# Editing a minibinder against a dehydratase medium subunit

Our target is the dehydratase medium subunit from Bacillota.

Target sequence: MMVRESTAVKPSVIIYVKPHGGQEAKVREVQAGLEEEGIPSVLRSGDGDAVGLAHRGAVESQLEVGVGVDADTMSVHMRKLPSDKPLFVSADRENPIVWRHLGYNAARLVKGIPFKVLPEKETGSIDGSGDLECRIADVVRKLLLQKL

Starting binder: SFNKYVRRFMNIGGLVEKAKGIDDPALRKELRELLEAYYQKQRKAIKNDPDLTDDEREFLYEFLYNQYMHLQN

Backbone model:
Amino acid sequence: MMVRESTAVKPSVIIYVKPHGGQEAKVREVQAGLEEEGIPSVLRSGDGDAVGLAHRGAVESQLEVGVGVDADTMSVHMRKLPSDKPLFVSADRENPIVWRHLGYNAARLVKGIPFKVLPEKETGSIDGSGDLECRIADVVRKLLLQKL
Amino acid sequence: SFNKYVRRFMNIGGLVEKAKGIDDPALRKELRELLEAYYQKQRKAIKNDPDLTDDEREFLYEFLYNQYMHLQN
């Protein structure tokens, strides 16, 4: 069977988990997000907080992106960032949609393509220096209201 | 400060990509012009940010260029 899942390590996003109750659902959703975006992942366990674990995964990954998971937080990191400056931190402990979304965006970071917007929020607002970001969001909103 | 440029541009790109394929020439033209202005503004901010190292600045230029070129496609 060609599908003999590879037993050799291939370039993958590394998901580092500090063992805790409930980790399986979080890992499942992150892996699902990565898989839907076509990026392989490997699960490892370690000590430390989610930010440190994410950076460790990024350092060890040939894809240079890592995901860290602890009981309270999830983080996405990149090899070249300073270890205390992750790209993302999410403290949403109860929302599998957020967990899967983090997997999508870890994969998109690997591919160098734009992030998926979290579907739940009516969030036309974008934090930042303001006017252009708001105007872009307004045009996008107008486009999305067009039905064809 | 480094992280903010990455997050802002990827979040903008994600919103723009949600509207991909919707055909409205006037809105598409406006969006393209806004994206170009936004890209140039971010490049200028990165150039002038005293908190960035040379390596960080170089990464951001390449990252933002790739993101911008993707969105133009």
């Amino acid at each position: 069977m060609m599908v003999r899942e590879s037993t050799a390590v291939k370039p993958s996003v590394i998901i580092y988990v500090k063992p805790h109750g409930g980790q399986e659902a979080k890992v499942r959703e992150v892996q699902a997000g990565l898989e839907e975006e076509g990026i392989p992942s490997v699960l490892r366990s370690g000590d430390g907080d989610a930010v440190g674990l994410a950076h460790r995964g990024a350092v060890e990954s040939q894809l240079e992106v890592g995901v860290g998971v602890d009981a309270d937080t999830m983080s996405v990191h990149m090899r070249k960032l300073p270890s205390d400056k992750p790209l993302f931190v999410s403290a949403d402990r109860e929302n599998p949609i957020v967990w899967r979304h983090l997997g999508y965006n870890a994969a998109r970071l690997v591919k160098g393509i734009p992030f998926k917007v979290l579907p739940e929020k009516e969030t036309g607002s974008i934090d930042g220096s303001g006017d252009l970001e708001c105007r872009i969001a307004d045009v996008v909103r107008k486009l999305l209201l067009q039905k064809l | 400060s480094f992280n903010k440029y990455v997050r802002r541009f990827m979040n903008i790109g994600g919103l723009v990509e949600k509207a991909k394929g919707i055909d409205d020439p006037a809105l598409r033209k406006e969006l393209r012009e806004l994206l170009e202005a936004y890209y140039q503004k971010q490049r200028k901010a990165i150039k002038n940010d005293p908190d960035l190292t040379d390596d960080e600045r170089e990464f951001l230029y390449e990252f933002l260029y790739n993101q911008y070129m993707h969105l133009q496609n």

Every structure and every effect on binding here is a computed prediction, not a measurement.

## Q to D at position 67

We begin in the binder's third helix, changing Q67, which rests against target I113, to D. Predicted affinity increases, and this becomes the working design. D67 holds no steady contact, but the binder shifts, bringing its F2, N3 and V6 against target K85, L87 and L81 while giving up some other contacts. The benefit may come from that repositioning.

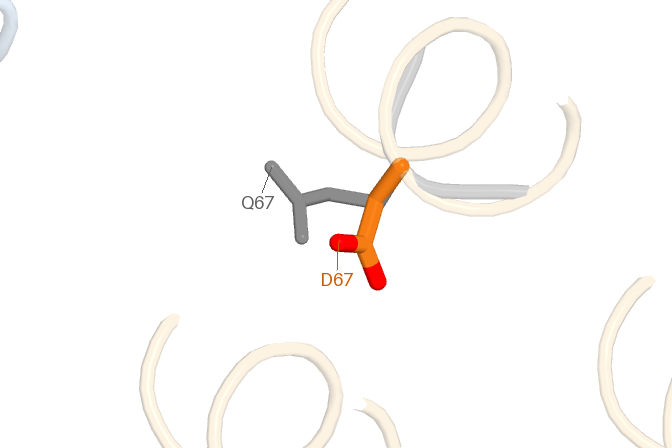
Q to D at position 67, with the old binder overlaid on the new pose, the old side chain gray and the new one orange; target residues, otherwise blue, are too distant to appear. The close-ups each come from a single predicted structure, whose polar contacts are dashed; the discussion ignores those that don't recur across predictions.

## N to V at position 11, N to Q at position 73

Binder N11 hydrogen-bonds to the backbone of target F115, while binder N73 has no steady partner. Together, the edits are predicted to weaken binding, so we drop them. Neither new residue engages the target. A valine side chain cannot make that hydrogen bond, a plausible cost, although we cannot separate the two edits.

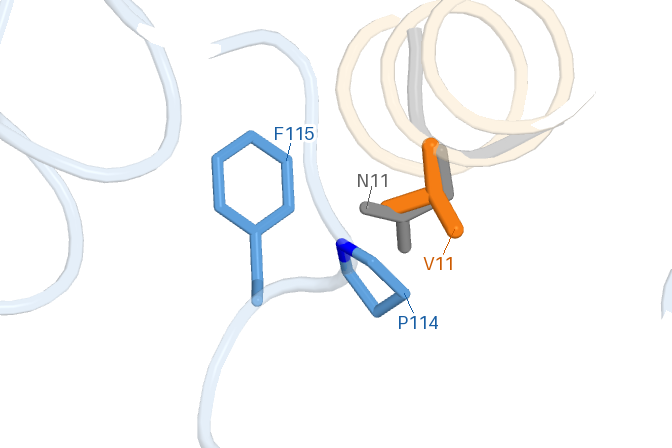
N to V at position 11, beside target P114 and F115.

## I to S at position 12

In the binder's first helix, I12 lies against target E133 and I136. With serine, predicted affinity decreases sharply, and we keep isoleucine. The binder can no longer be placed reliably, which suggests that a small polar group cannot replace this hydrophobic support.

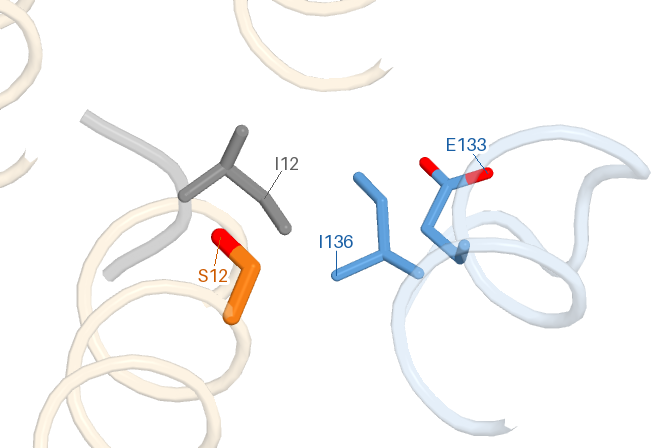
I to S at position 12, with target E133 and I136.

## F to I at position 59

Back in the third helix, binder F59 touches target L81 and P82. Isoleucine is predicted to strengthen binding and joins the working design. I59 meets target M78, K80 and L81, and the pose shifts so that binder V6 reaches target F88 and F115. Perhaps the smaller side chain lets the helices settle better onto this hydrophobic patch.

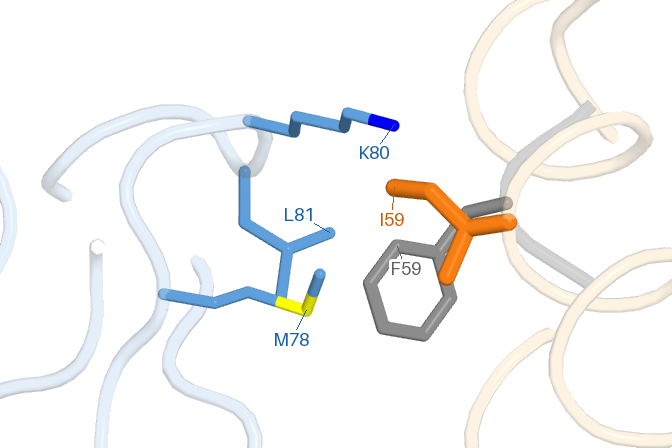
F to I at position 59, with the old binder overlaid on the new pose beside target M78, K80 and L81.

## H to M at position 70

Further along that helix, binder H70 sits against target I113 and P114. Methionine brings a large decrease in predicted affinity, so histidine stays. M70 touches only I113, and binder L71 also loses target P114. A flat ring may suit this loop better than a flexible chain.

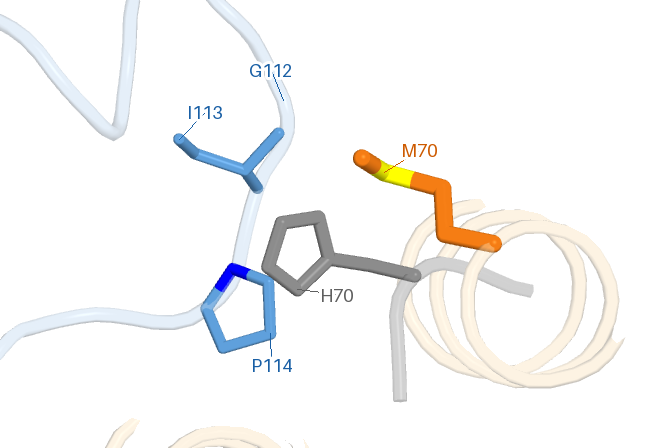
H to M at position 70, near target G112, I113 and P114.

## A to K at position 19, Y to F at position 38

Binder A19 touches target L143, and Y38, in the binder's second helix, touches target E133 and I136. This step is predicted to weaken binding greatly, and we discard it. Both new residues keep those partners, so the contacts do not explain the loss.

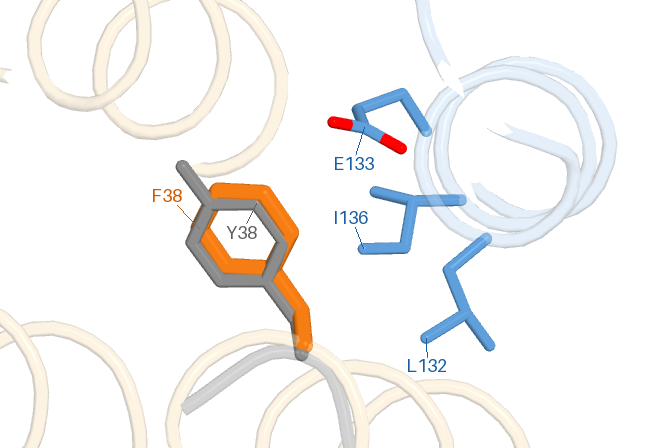
Y to F at position 38, with target L132, E133 and I136.

## V to A at position 6

Now consider binder V6, nestled among target L87, F88 and F115. On trimming it to alanine, predicted affinity decreases steeply, so valine remains. A6 only grazes L87, and several contacts elsewhere disappear. Alanine is probably too small to fill this hydrophobic space.

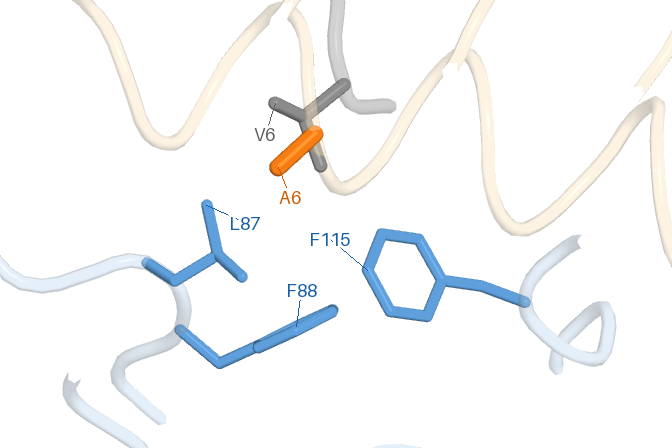
V to A at position 6, among target L87, F88 and F115.

## F to L at position 63

From the third helix, binder F63 reaches target M78, L87, L109 and F115. Leucine is predicted to weaken binding substantially, and we leave it behind. L63 retains only F115, which binder V6 now loses. Hydrophobicity alone seems insufficient without the ring's breadth.

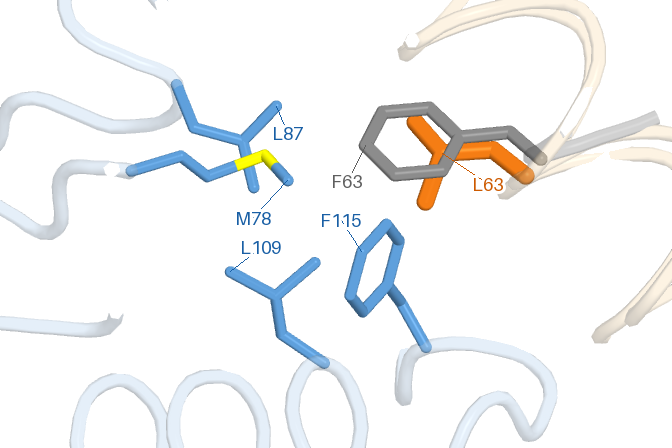
F to L at position 63, with target M78, L87, L109 and F115.

## K to R at position 18, L to Y at position 31

Binder K18 leans on target L144, and binder L31 on target V139. Predicted affinity decreases with this pair, and we keep neither. R18 still reaches L144, but Y31 hardly meets V139. Tyrosine may fit poorly here, though either edit could be responsible.

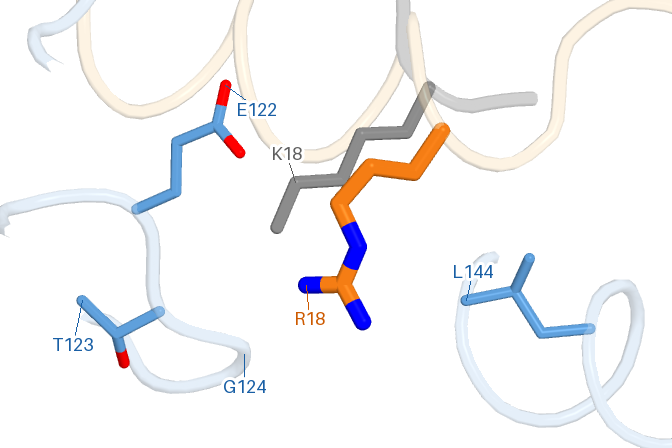
K to R at position 18, near target E122, T123, G124 and L144.

## F to V at position 2, R to V at position 28

Binder F2 covers target L81 and L87, while binder R28 just brushes target L143. The two valines are predicted to weaken binding, so the working design stands. Both make only glancing contact with those partners, and binder V6 loses L87. Removing the ring may loosen this patch, but that edit is not isolated.

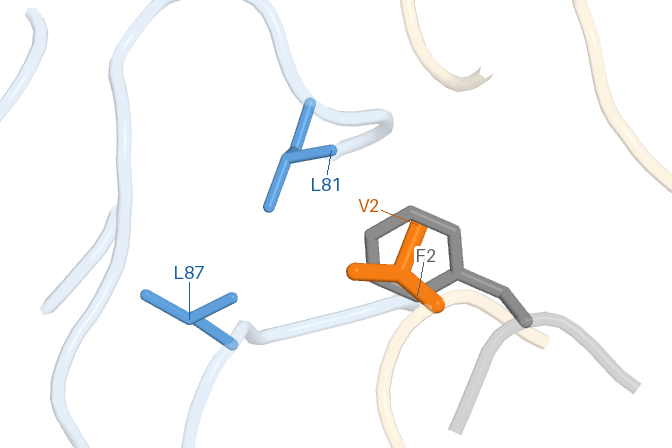
F to V at position 2, beside target L81 and L87.

## Y to W at position 38, H to Y at position 70

We return to binder Y38, against target E133 and I136, and binder H70, against target I113 and P114. Predicted affinity increases, and we carry both edits forward. The new rings keep those partners, W38 adds a hydrogen bond to E133, and binder E17 gains a salt bridge to target R108. Larger rings may cover both sites better, though neither edit can claim the gain alone.

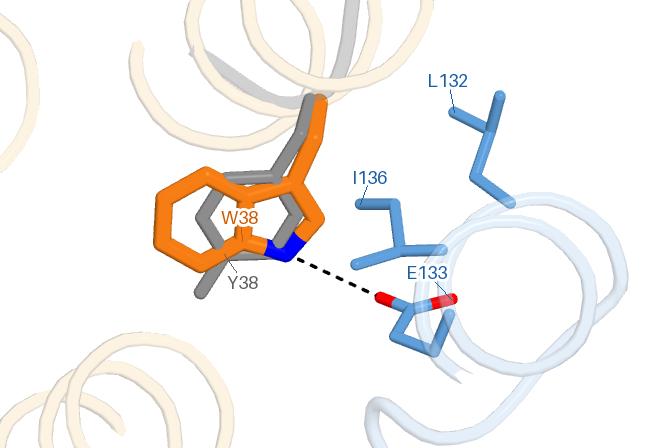
Y to W at position 38, with target L132, E133 and I136.

## F to Y at position 2, E to A at position 17

In the binder's first helix, F2 contacts target L81 and L87, and E17 pairs with target R108. These edits are predicted to weaken binding markedly, and we set them aside. Y2 preserves the packing and adds hydrogen bonds to the backbone of target K85 and P86, while A17 has no lasting contact. Losing the salt bridge may outweigh those bonds, or tyrosine may carry its own cost.

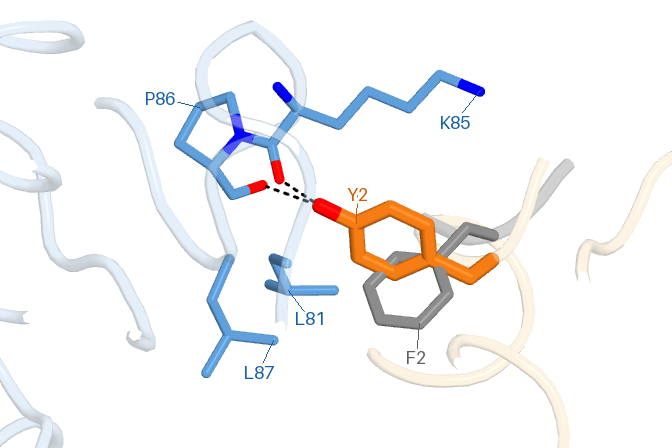
F to Y at position 2, with target L81, K85, P86 and L87.

## Y to G at position 70

Binder Y70 lies across target I113 and P114. With glycine, we see a large decrease in predicted affinity, so tyrosine stays. G70 holds neither partner, the pose shifts, and binder V6 loses target F88 and F115. As with methionine, the missing ring is a likely cause, and glycine may also destabilize the helix.

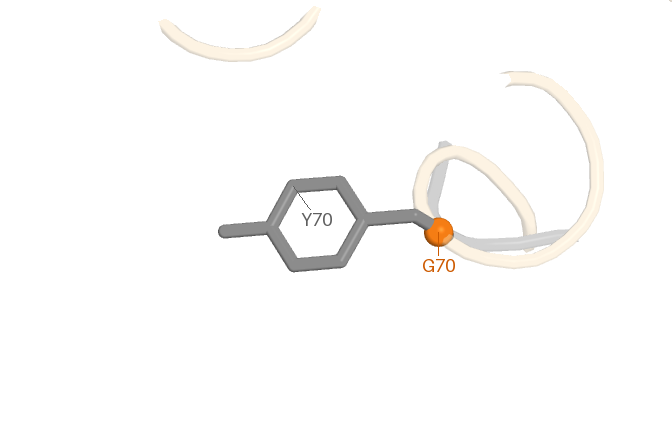
Y to G at position 70, with the old binder overlaid on the new pose and no target residue near enough to draw.

## L to E at position 15, A to Q at position 37

Binder L15 meets target A137 and V140, and binder A37 meets target L132. Predicted affinity is essentially unchanged, as is the working design. Both replacements keep their partners, although binder K41 loses its salt bridge to target E133. The carbon stems of these polar side chains may supply enough packing.

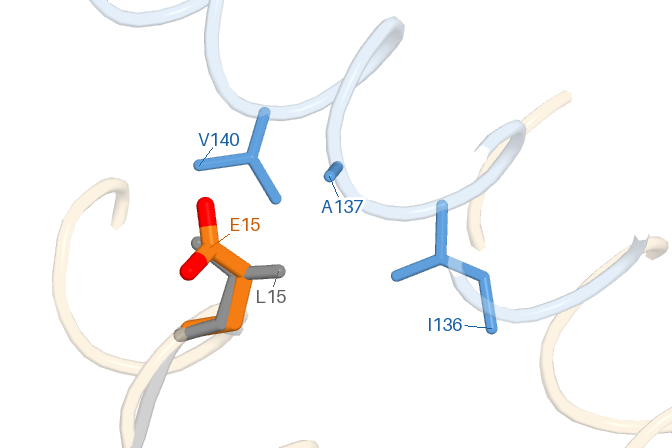
L to E at position 15, near target I136, A137 and V140.

## D to N at position 24

In a binder loop, D24 skims target L143 and Q146. Asparagine leaves predicted binding about the same, and we do not adopt it. N24 rests against Q146 and hydrogen-bonds to it, as does the backbone of binder D23. Such bonds may simply replace bonds to water.

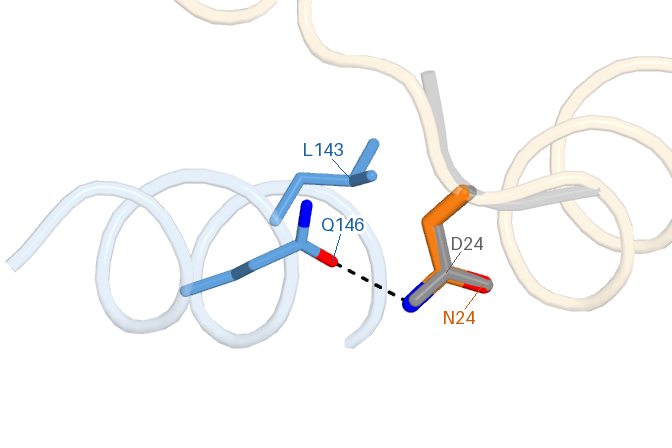
D to N at position 24, beside target L143 and Q146.

## E to Y at position 17, L to F at position 31

Binder E17 forms its salt bridge with target R108, while binder L31 touches target V139. This step is predicted to weaken binding, so both edits go. Y17 scarcely reaches R108, F31 switches to target I136, and binder K41 loses its bridge to target E133. The lost charge pairs, the added bulk, or both could account for the result.

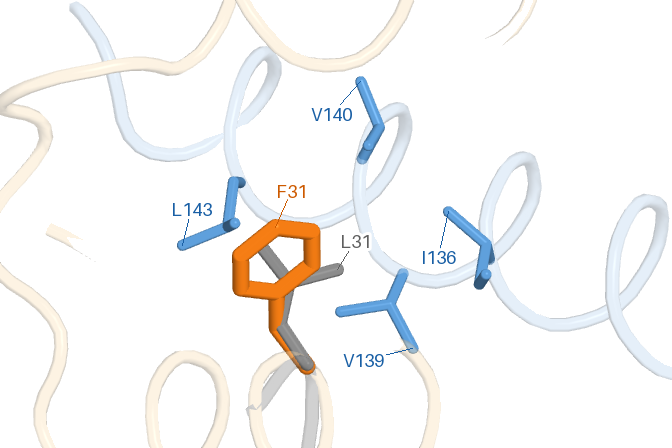
L to F at position 31, with target I136, V139, V140 and L143.

## L to F at position 34

In the second helix, binder L34 sits against target R135 and I136. Predicted affinity decreases with phenylalanine, and we retain leucine. F34 keeps both partners and adds target V139, so the contacts offer no clear explanation.

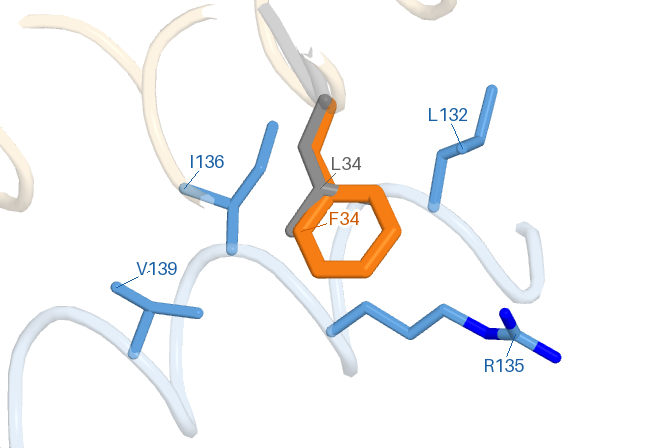
L to F at position 34, among target L132, R135, I136 and V139.

## L to M at position 27

Binder L27 lies along target V139, K142 and L143. With methionine, predicted affinity holds about level, and leucine stays. M27 trades V139 for target Q146, apparently an even exchange.

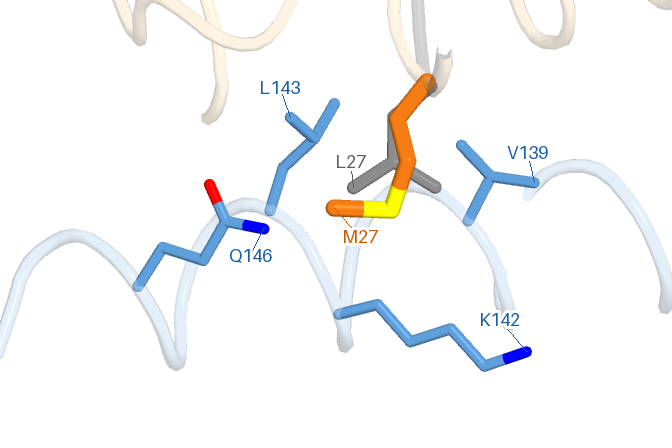
L to M at position 27, with target V139, K142, L143 and Q146.

## What this target wants from a binder

The best design combines Y to W at position 38, F to I at position 59, Q to D at position 67 and H to Y at position 70. Its predicted affinity is far higher than at the start, and its interface is modelled with confidence.

Final binder: SFNKYVRRFMNIGGLVEKAKGIDDPALRKELRELLEAWYQKQRKAIKNDPDLTDDEREILYEFLYNDYMYLQN

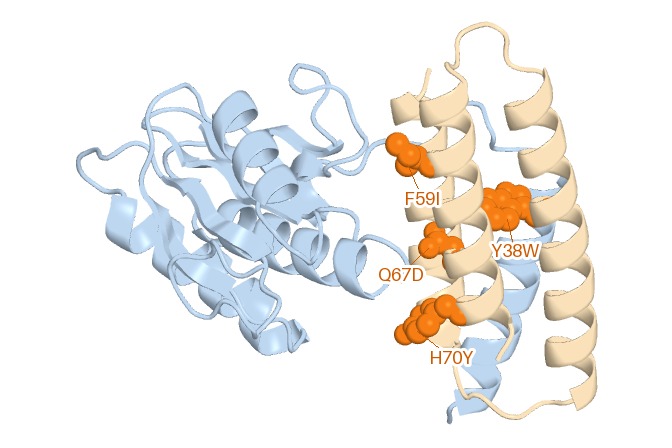
The final complex, with the target pale blue, the binder pale orange and the changed side chains as orange spheres.

The predictions favor a well-filled hydrophobic patch around target M78, L81, L87 and F115. On the binder, that means valine at 6, a broad ring at 63 and isoleucine over phenylalanine at 59. By target I113 and P114, they favor a ring at binder position 70 and aspartate over glutamine at 67, which ends up touching P114.

Along the target helix from L132 to K147, they favor hydrophobic, branched side chains at binder I12 and L34. The support for binder F2, E17, L31 and W38 is less direct, because it comes from paired edits. Binder positions 15, 24, 27 and 37 tolerate the replacements tried.

The predictions argue against shrinking binder positions 6, 12 or 63, removing the ring at 70, or putting a ring at 34 and perhaps 31. Extra contacts alone do not reliably increase predicted affinity, so the fit of each side chain appears to matter more.